The target is a GPP34 family phosphoprotein from Rhodococcus rhodnii.

Target sequence: MAATPTLAEDLLLLLFDPRSGTIAGEGTLFYTLGGAILAELARSGKVTVEGRRVATADTTPPADPFLAEQWERIGARPRSVQTVIAEVGPRLRAPVLDRLVERGDIRLTAISRG

Starting nanobody, numbered sequentially along the chain: QVQLVESGGGSVQPGGSLRLSCVVSGYTSRILIMGWFRQVPGKGLEWVSGIFTEINITYYADSVKGRFTISQDNAKNTVYLQMNSLKPEDTAMYYCAALALDEETGSGRSYWGKGTQVTVSS

Modelled complex:
Amino acid sequence: MAATPTLAEDLLLLLFDPRSGTIAGEGTLFYTLGGAILAELARSGKVTVEGRRVATADTTPPADPFLAEQWERIGARPRSVQTVIAEVGPRLRAPVLDRLVERGDIRLTAISRG
Amino acid sequence: QVQLVESGGGSVQPGGSLRLSCVVSGYTSRILIMGWFRQVPGKGLEWVSGIFTEINITYYADSVKGRFTISQDNAKNTVYLQMNSLKPEDTAMYYCAALALDEETGSGRSYWGKGTQVTVSS
């Protein structure tokens, strides 16, 4: 049974160059992936994003454990989008790449990071 | 199928401004993210800016933050990149890209425009 891809996975795959093993926009990837997490959680009703602030909106965590972990880090107290992305985003590169490897979309040996 | 058409490129002097447009046409899936990339011939693709269209969150590469502004007009299916305080190093082919939801598979599908040239030189 195929899991539904997260937005962060699809976005990272879009940025990935399999010939060079590099990621477009690597230096700002934390913001790119952090934003993708917020967008997905907002789309599913798990967070609200209003007036550049974000907070969890549903007491039931997302079913996907990866999303649930990020959802819990966001918390119920409204905080600025920039602050939340700065907290969530920097740790997303590795787990998102791992999920792409698990999907078979990229190989570990193709990944390059200077 | 979805088509992206960029416009607004051209030549300007350093310090000048340009506004790029990206119009989405054709059969339209639910677009989740739109953004701008740029490329100098012989070099890799550089991400410039993006927008999460449904929640209107914008974000930028450090090299353009404070100078470029991405925005959208959903009524016109158009995304803009306002480029101010242009520098020679901003010279590149600029591409619009979109990540749309494929409703049958639930996964993202990418679309790319053909690009518009921006040249910043004395």
């Amino acid at each position: 049974m195929a899991a539904t891809p997260t937005l962060a996975e699809d976005l990272l795959l879009l940025l990935f160059d399999p010939r060079s093993g590099t990621i477009a926009g690597e230096g700002t990837l934390f913001y790119t992936l952090g934003g993708a997490i917020l967008a997905e959680l907002a789309r599913s009703g798990k967070v609200t994003v209003e007036g550049r602030r974000v907070a969890t909106a549903d007491t039931t965590p997302p079913a996907d454990p990866f999303l649930a972990e990020q959802w819990e880090r966001i918390g119920a107290r409204p905080r600025s989008v920039q602050t939340v992305i700065a907290e969530v985003g920097p740790r997303l590169r590795a787990p998102v790449l791992d999920r792409l490897v698990e999907r078979g979309d990229i190989r570990l040996t193709a990944i390059s990071r200077g | 199928q979805v088509q992206l058409v960029e416009s607004g490129g051209g030549s300007v002097q350093p310090g000048g401004s340009l506004r790029l447009s990206c119009v989405v046409s054709g059969y339209t899936s639910r677009i989740l993210i739109m953004g701008w990339f740029r490329q100098v011939p012989g070099k890799g693709l550089e991400w410039v800016s993006g927008i999460f269209t449904e929640i209107n969150i914008t974000y930028y590469a450090d090299s353009v933050k404070g100078r470029f502004t991405i925005s959208q007009d959903n009524a016109k299916n158009t995304v803009y990149l306002q480029m101010n305080s242009l520098k020679p190093e901003d010279t590149a082919m600029y591409y619009c890209a979109a990540l749309a939801l494929d409703e049958e598979t639930g996964s993202g599908r990418s679309y790319w425009g053909k690009g518009t040239q921006v040249t910043v030189s004395s």

All structures and binding outcomes here are computational predictions, and none has been measured.

## Mutant 1: L32K

L32, in the nanobody's CDR1, becomes a positively charged lysine. The starting design has no reliable placement on the target, so we cannot say what the leucine touches. The mutation is predicted to impair binding and is dropped. The mutant is not reliably placed either, leaving no contacts to explain the loss.

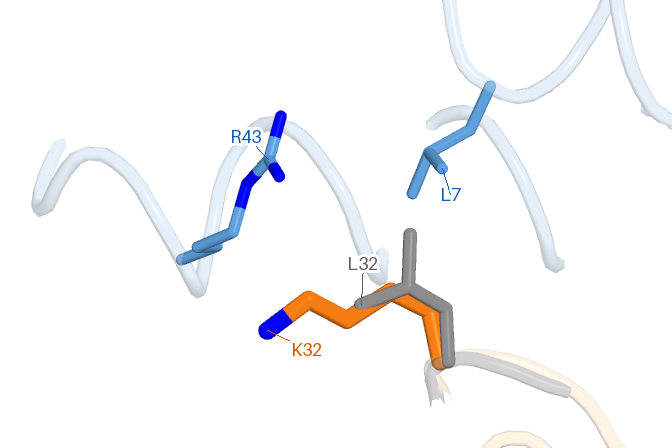
L32K with target L7 and R43, showing the old side chain in gray, the new one in orange and target residues in blue. Dashes in these pictures mark polar contacts in a single prediction; only those that persist from model to model count as bonds in the text.

## Mutant 2: E54D

In CDR2, E54, whose partners are unknown, is shortened by a methylene but keeps its charge. Predicted binding is essentially unchanged, so glutamate stays. The mutant does settle into a credible pose, with D54 forming a salt bridge to target R43, which suggests that an acid suits this spot.

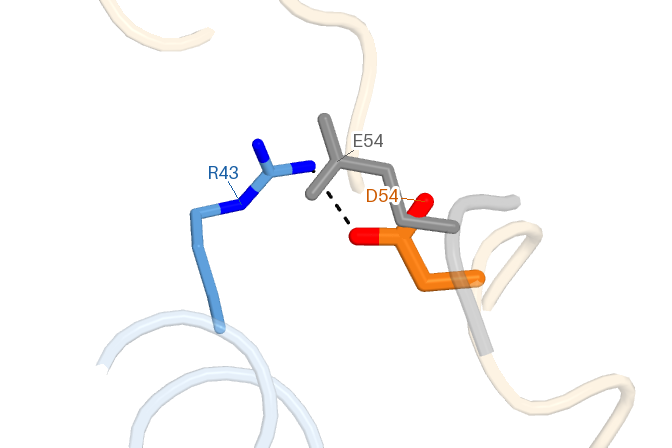
E54D with target R43.

## Mutant 3: I57K

Lysine replaces the hydrophobic I57 of CDR2, another residue without assignable contacts. This is expected to hurt, and isoleucine is retained. The position may prefer a nonpolar side chain, though neither complex is defined well enough to show why.

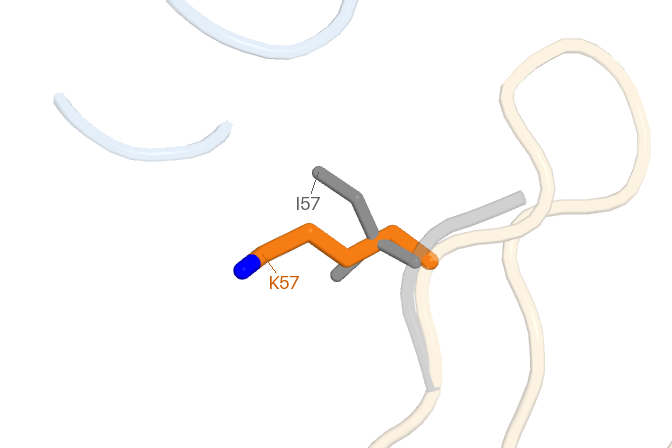
I57K, with the old binder laid onto the new pose and no target residue near enough to draw.

## Mutant 4: F52Y

This mutation adds a hydroxyl to the ring of F52 in CDR2, whose surroundings are still uncertain. It is predicted to impair binding and is set aside. The pose remains unresolved, so a penalty for burying the hydroxyl is only a guess.

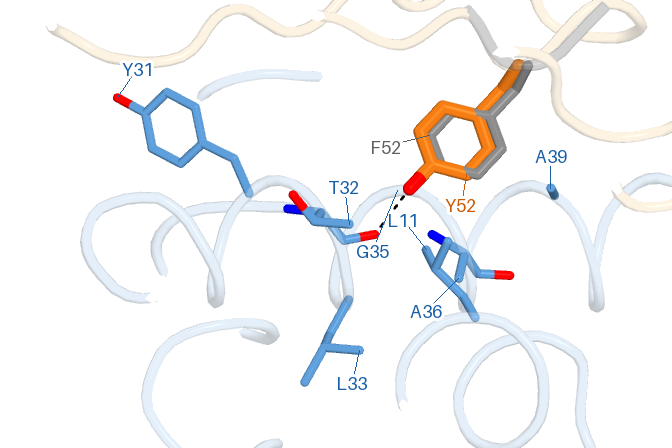
F52Y among target residues including L11, Y31, T32 and A36.

## Mutant 5: G106E

G106 in CDR3, with no established partner, gains an acidic side chain. The change is expected to make little difference, and glycine remains. The nanobody still lacks a dependable orientation on the target.

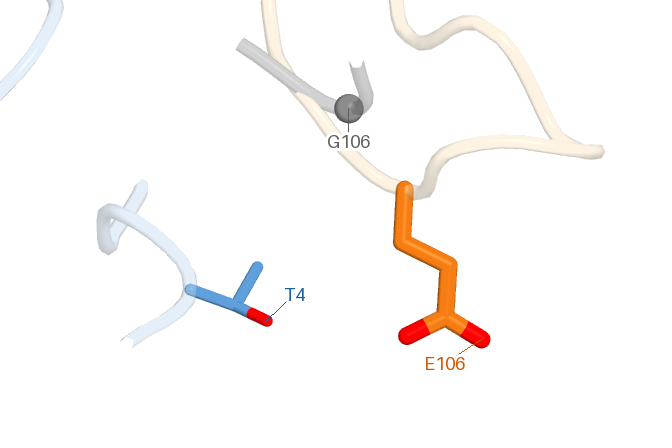
G106E with target T4.

## Mutant 6: L101F

Also in CDR3, L101, whose contacts are undetermined, gives way to an aromatic ring. Predicted affinity stays about level, so the mutation is not kept. The model of this complex is too uncertain to interpret.

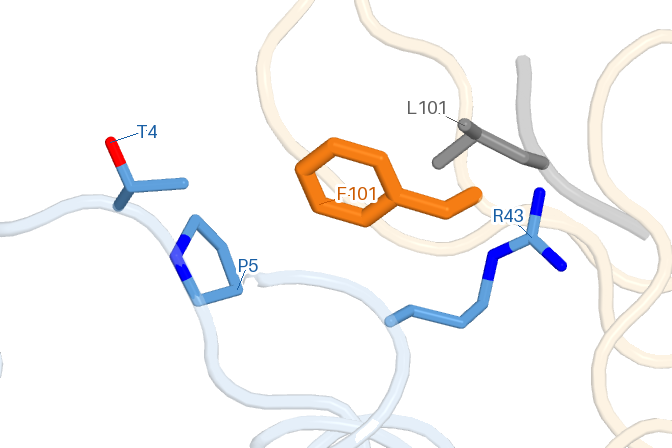
L101F with target T4, P5 and R43.

## Mutant 7: I55V

Valine trims a methyl group from I55 in CDR2, where we again have no trustworthy contacts. The trim is expected to reduce affinity and is discarded. Lost hydrophobic surface is a plausible cause, but the mutant offers no firm pose to check.

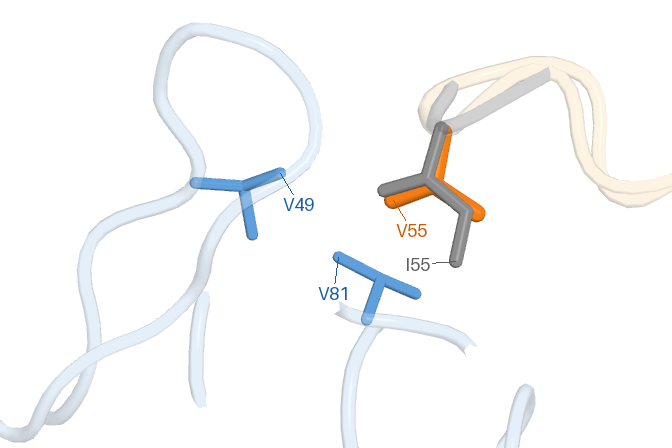
I55V with target V49 and V81, the old binder laid onto the new pose.

## Mutant 8: F52G

Here the side chain of F52 in CDR2, its partners still unknown, is removed altogether. Removal is predicted to impair binding, leaving the starting sequence as the best design so far. The ring may provide packing, or glycine may loosen the loop; without a reliable complex we cannot tell.

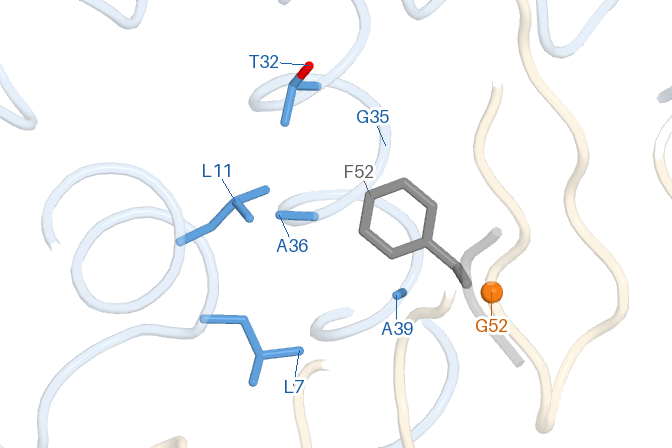
F52G with target residues including L11, T32, G35 and A36.

## Mutant 9: T58E

T58, a small polar CDR2 residue with no defined contacts, becomes a longer, negatively charged glutamate. This is predicted to improve binding, and the mutant becomes the best design so far. The nanobody now has a credible pose in which E58 forms a salt bridge with target R52. That charge pair probably helps orient CDR2.

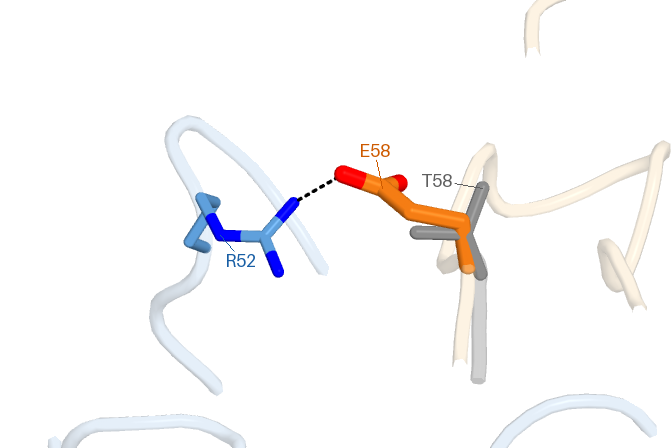
T58E with target R52.

## Mutant 10: L101F

Phenylalanine is tried again at CDR3 position 101, now alongside E58. In this background L101 only grazes target R43. No appreciable change in binding is predicted, and leucine stays. F101 likewise just brushes R43, so the position seems too peripheral for extra bulk to matter.

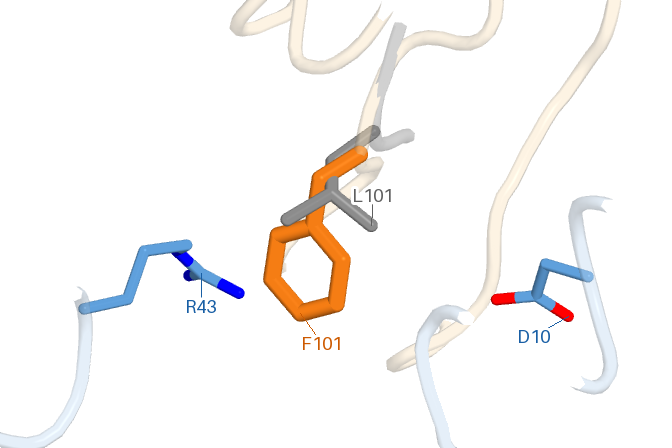
L101F with target D10 and R43.

## Mutant 11: G108R

G108 in CDR3, which hydrogen-bonds to target D10 through its backbone, becomes arginine. The mutation is expected to enhance affinity greatly and joins T58E in the best design so far.

R108 forms salt bridges with target D10 and E40, hydrogen-bonds to the backbone of target P5, and lies against target L7 and D10. Elsewhere, nanobody W47 gains target L11 and L15, and nanobody F52 also reaches L11. Nanobody R30, W47 and I57 give up packing with target R43, T28 and V49, respectively. Arginine likely anchors CDR3 to the acidic patch while the aromatic residues settle against the target's helical leucines.

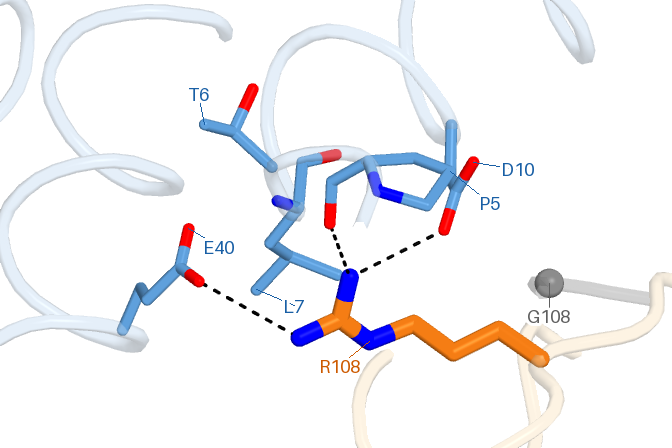
G108R with target P5, T6, L7, D10 and E40.

## Mutant 12: S110F

S110 of CDR3, in glancing contact with target L14, is replaced by a bulky phenylalanine. This is predicted to impair binding severely, so serine is kept.

F110 does pack against target L11 and L14, but the pose shifts. Nanobody I33, W47 and E54 lose their packing with target L7, L11 and R43, respectively, while W47 meets target T28 and nanobody Y59 meets target G35 and I85. The ring apparently makes room for itself at the expense of a better overall fit.

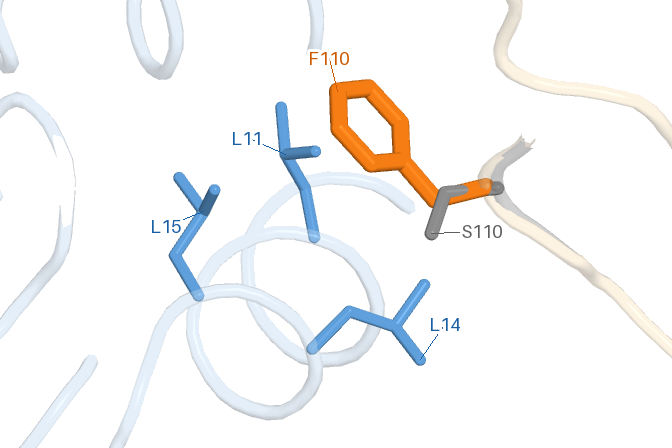
S110F with target L11, L14 and L15, the old binder laid onto the new pose.

## Mutant 13: E54S

E54 in CDR2 lies against target R43 and forms a salt bridge with it. Substituting a short, neutral serine is expected to hurt badly, and the mutation is dropped. S54 only skims target A39, while nanobody W47 loses target L11 and nanobody Y59 loses its hydrogen bond and packing with target T28. Since aspartate is tolerated in the starting design, charge probably matters more here than exact length.

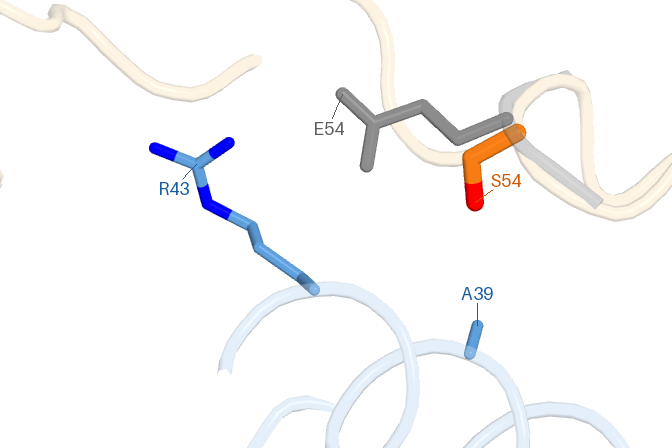
E54S with target A39 and R43.

## Mutant 14: F52Y

Tyrosine returns at CDR2 position 52, where phenylalanine now rests on target L11, T32, G35, A36 and A39. The added hydroxyl is expected to reduce affinity sharply, so F52 stays.

Y52 hydrogen-bonds to the backbone of target T32 and A36 but no longer packs against L11 or T32. Although nanobody F37 gains target A24, nanobody W47 and I57 lose target L11 and Y31, respectively, and Y59 loses its hydrogen bond to target T28. Helical backbone groups are mostly satisfied already, so the new bonds probably repay little of the cost of burying a hydroxyl.

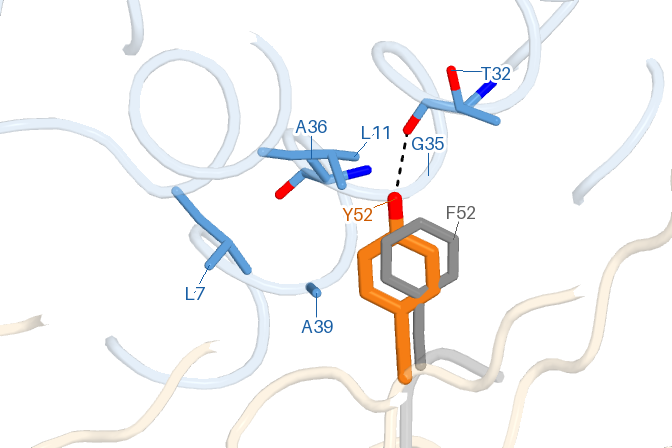
F52Y with target residues including L11, T32, A36 and A39.

## Mutant 15: R108L

Leucine replaces R108, the CDR3 residue that engages target P5, L7, D10 and E40. A large loss of affinity is predicted, and arginine is retained. L108 still packs against L7 and D10 but makes neither the salt bridges nor the hydrogen bond. Nanobody E54 also loses target R43, which nanobody R30 now touches, and W47 loses target L11. Arginine's value therefore seems to lie mainly in its charged tip.

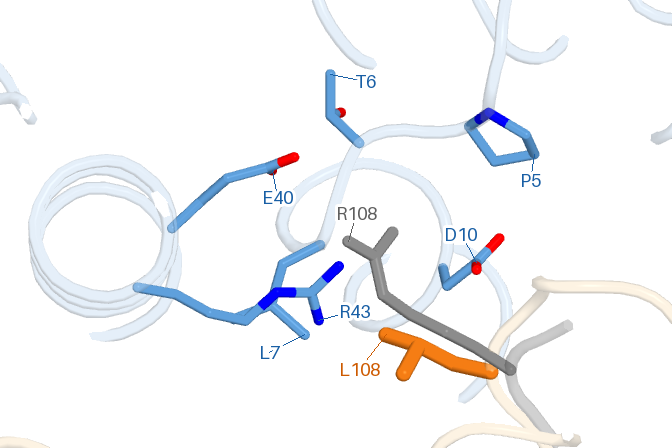
R108L with target residues including P5, L7, D10 and E40.

## Mutant 16: F52W

F52 in CDR2, seated against target L11 and the helix from T32 to A39, is enlarged to tryptophan. This is predicted to impair binding heavily and is not carried forward. The nanobody can no longer be placed reliably. Taken with the tyrosine and glycine mutants, this suggests a snug site that suits phenylalanine in both size and polarity.

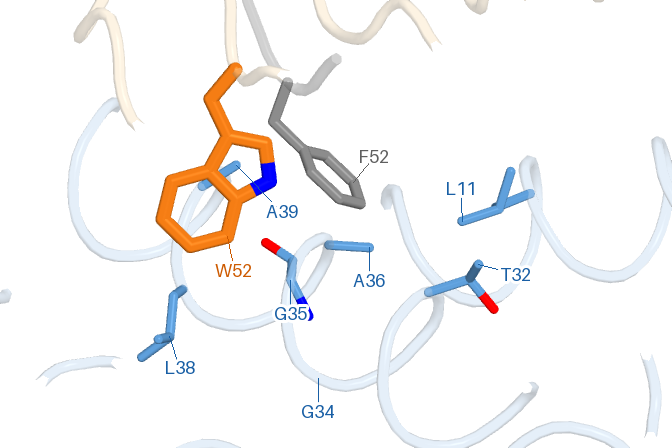
F52W with target residues including L11, T32, G35 and A39.

## Mutant 17: I57L

I57 in CDR2, which touches target Y31 and V81, becomes leucine, equal in size but differently branched. The swap is expected to help, and it is kept. L57 retains only Y31; nanobody F37 gains target A24, while F52 loses target A39. These contacts do not clearly explain the gain, though the earlier lysine result fits a preference for nonpolar residues here.

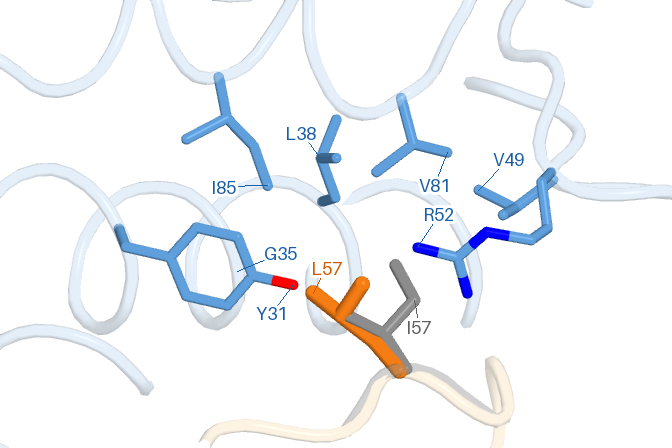
I57L with target residues including Y31, L38, V49 and V81.

## The final design

The best design overall carries T58E, G108R and I57L. It has a confidently modelled interface and is predicted to bind far better than the starting nanobody.

Final sequence: QVQLVESGGGSVQPGGSLRLSCVVSGYTSRILIMGWFRQVPGKGLEWVSGIFTEINLEYYADSVKGRFTISQDNAKNTVYLQMNSLKPEDTAMYYCAALALDEETGSRRSYWGKGTQVTVSS

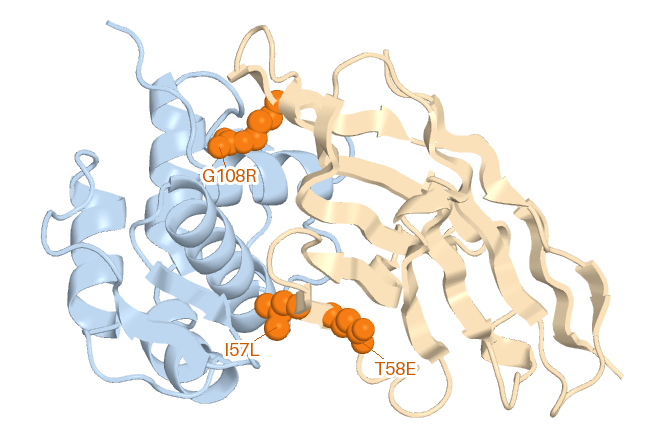
The final complex, with the target in pale blue, the nanobody in pale orange and side chains that differ from the start as orange spheres.

## What this target wants

The predictions favor a hydrophobic center flanked by complementary charges. At the center, nanobody F52 fits against target L11, T32, G35 and A36, with leucine favored at position 57 beside target Y31. Nanobody I55 covers target L38, A39 and V49, and Y59 lies along target T28, Y31 and T32. The nanobody's I33 and L99, with framework F37, W47 and W112, together cover target L7, L11, L14 and L15, although these residues, like Y59, are untested by mutation.

On the flanks, the models favor arginine at nanobody position 108, facing target D10 and the P5 backbone, and an acid at position 54, facing target R43. Glutamate is also favored at position 58, although in the final model it makes only a backbone hydrogen bond to target Y31. Its salt bridge to target R52 is absent there, as is that of R108 to target E40.

The predictions argue against lysine at nanobody positions 32 and 57, shortening I55, removing the charge at 54 or 108, and replacing F52 with something smaller, larger or more polar. They also favor leaving position 110 small, since a ring there gains local contacts but displaces the wider interface.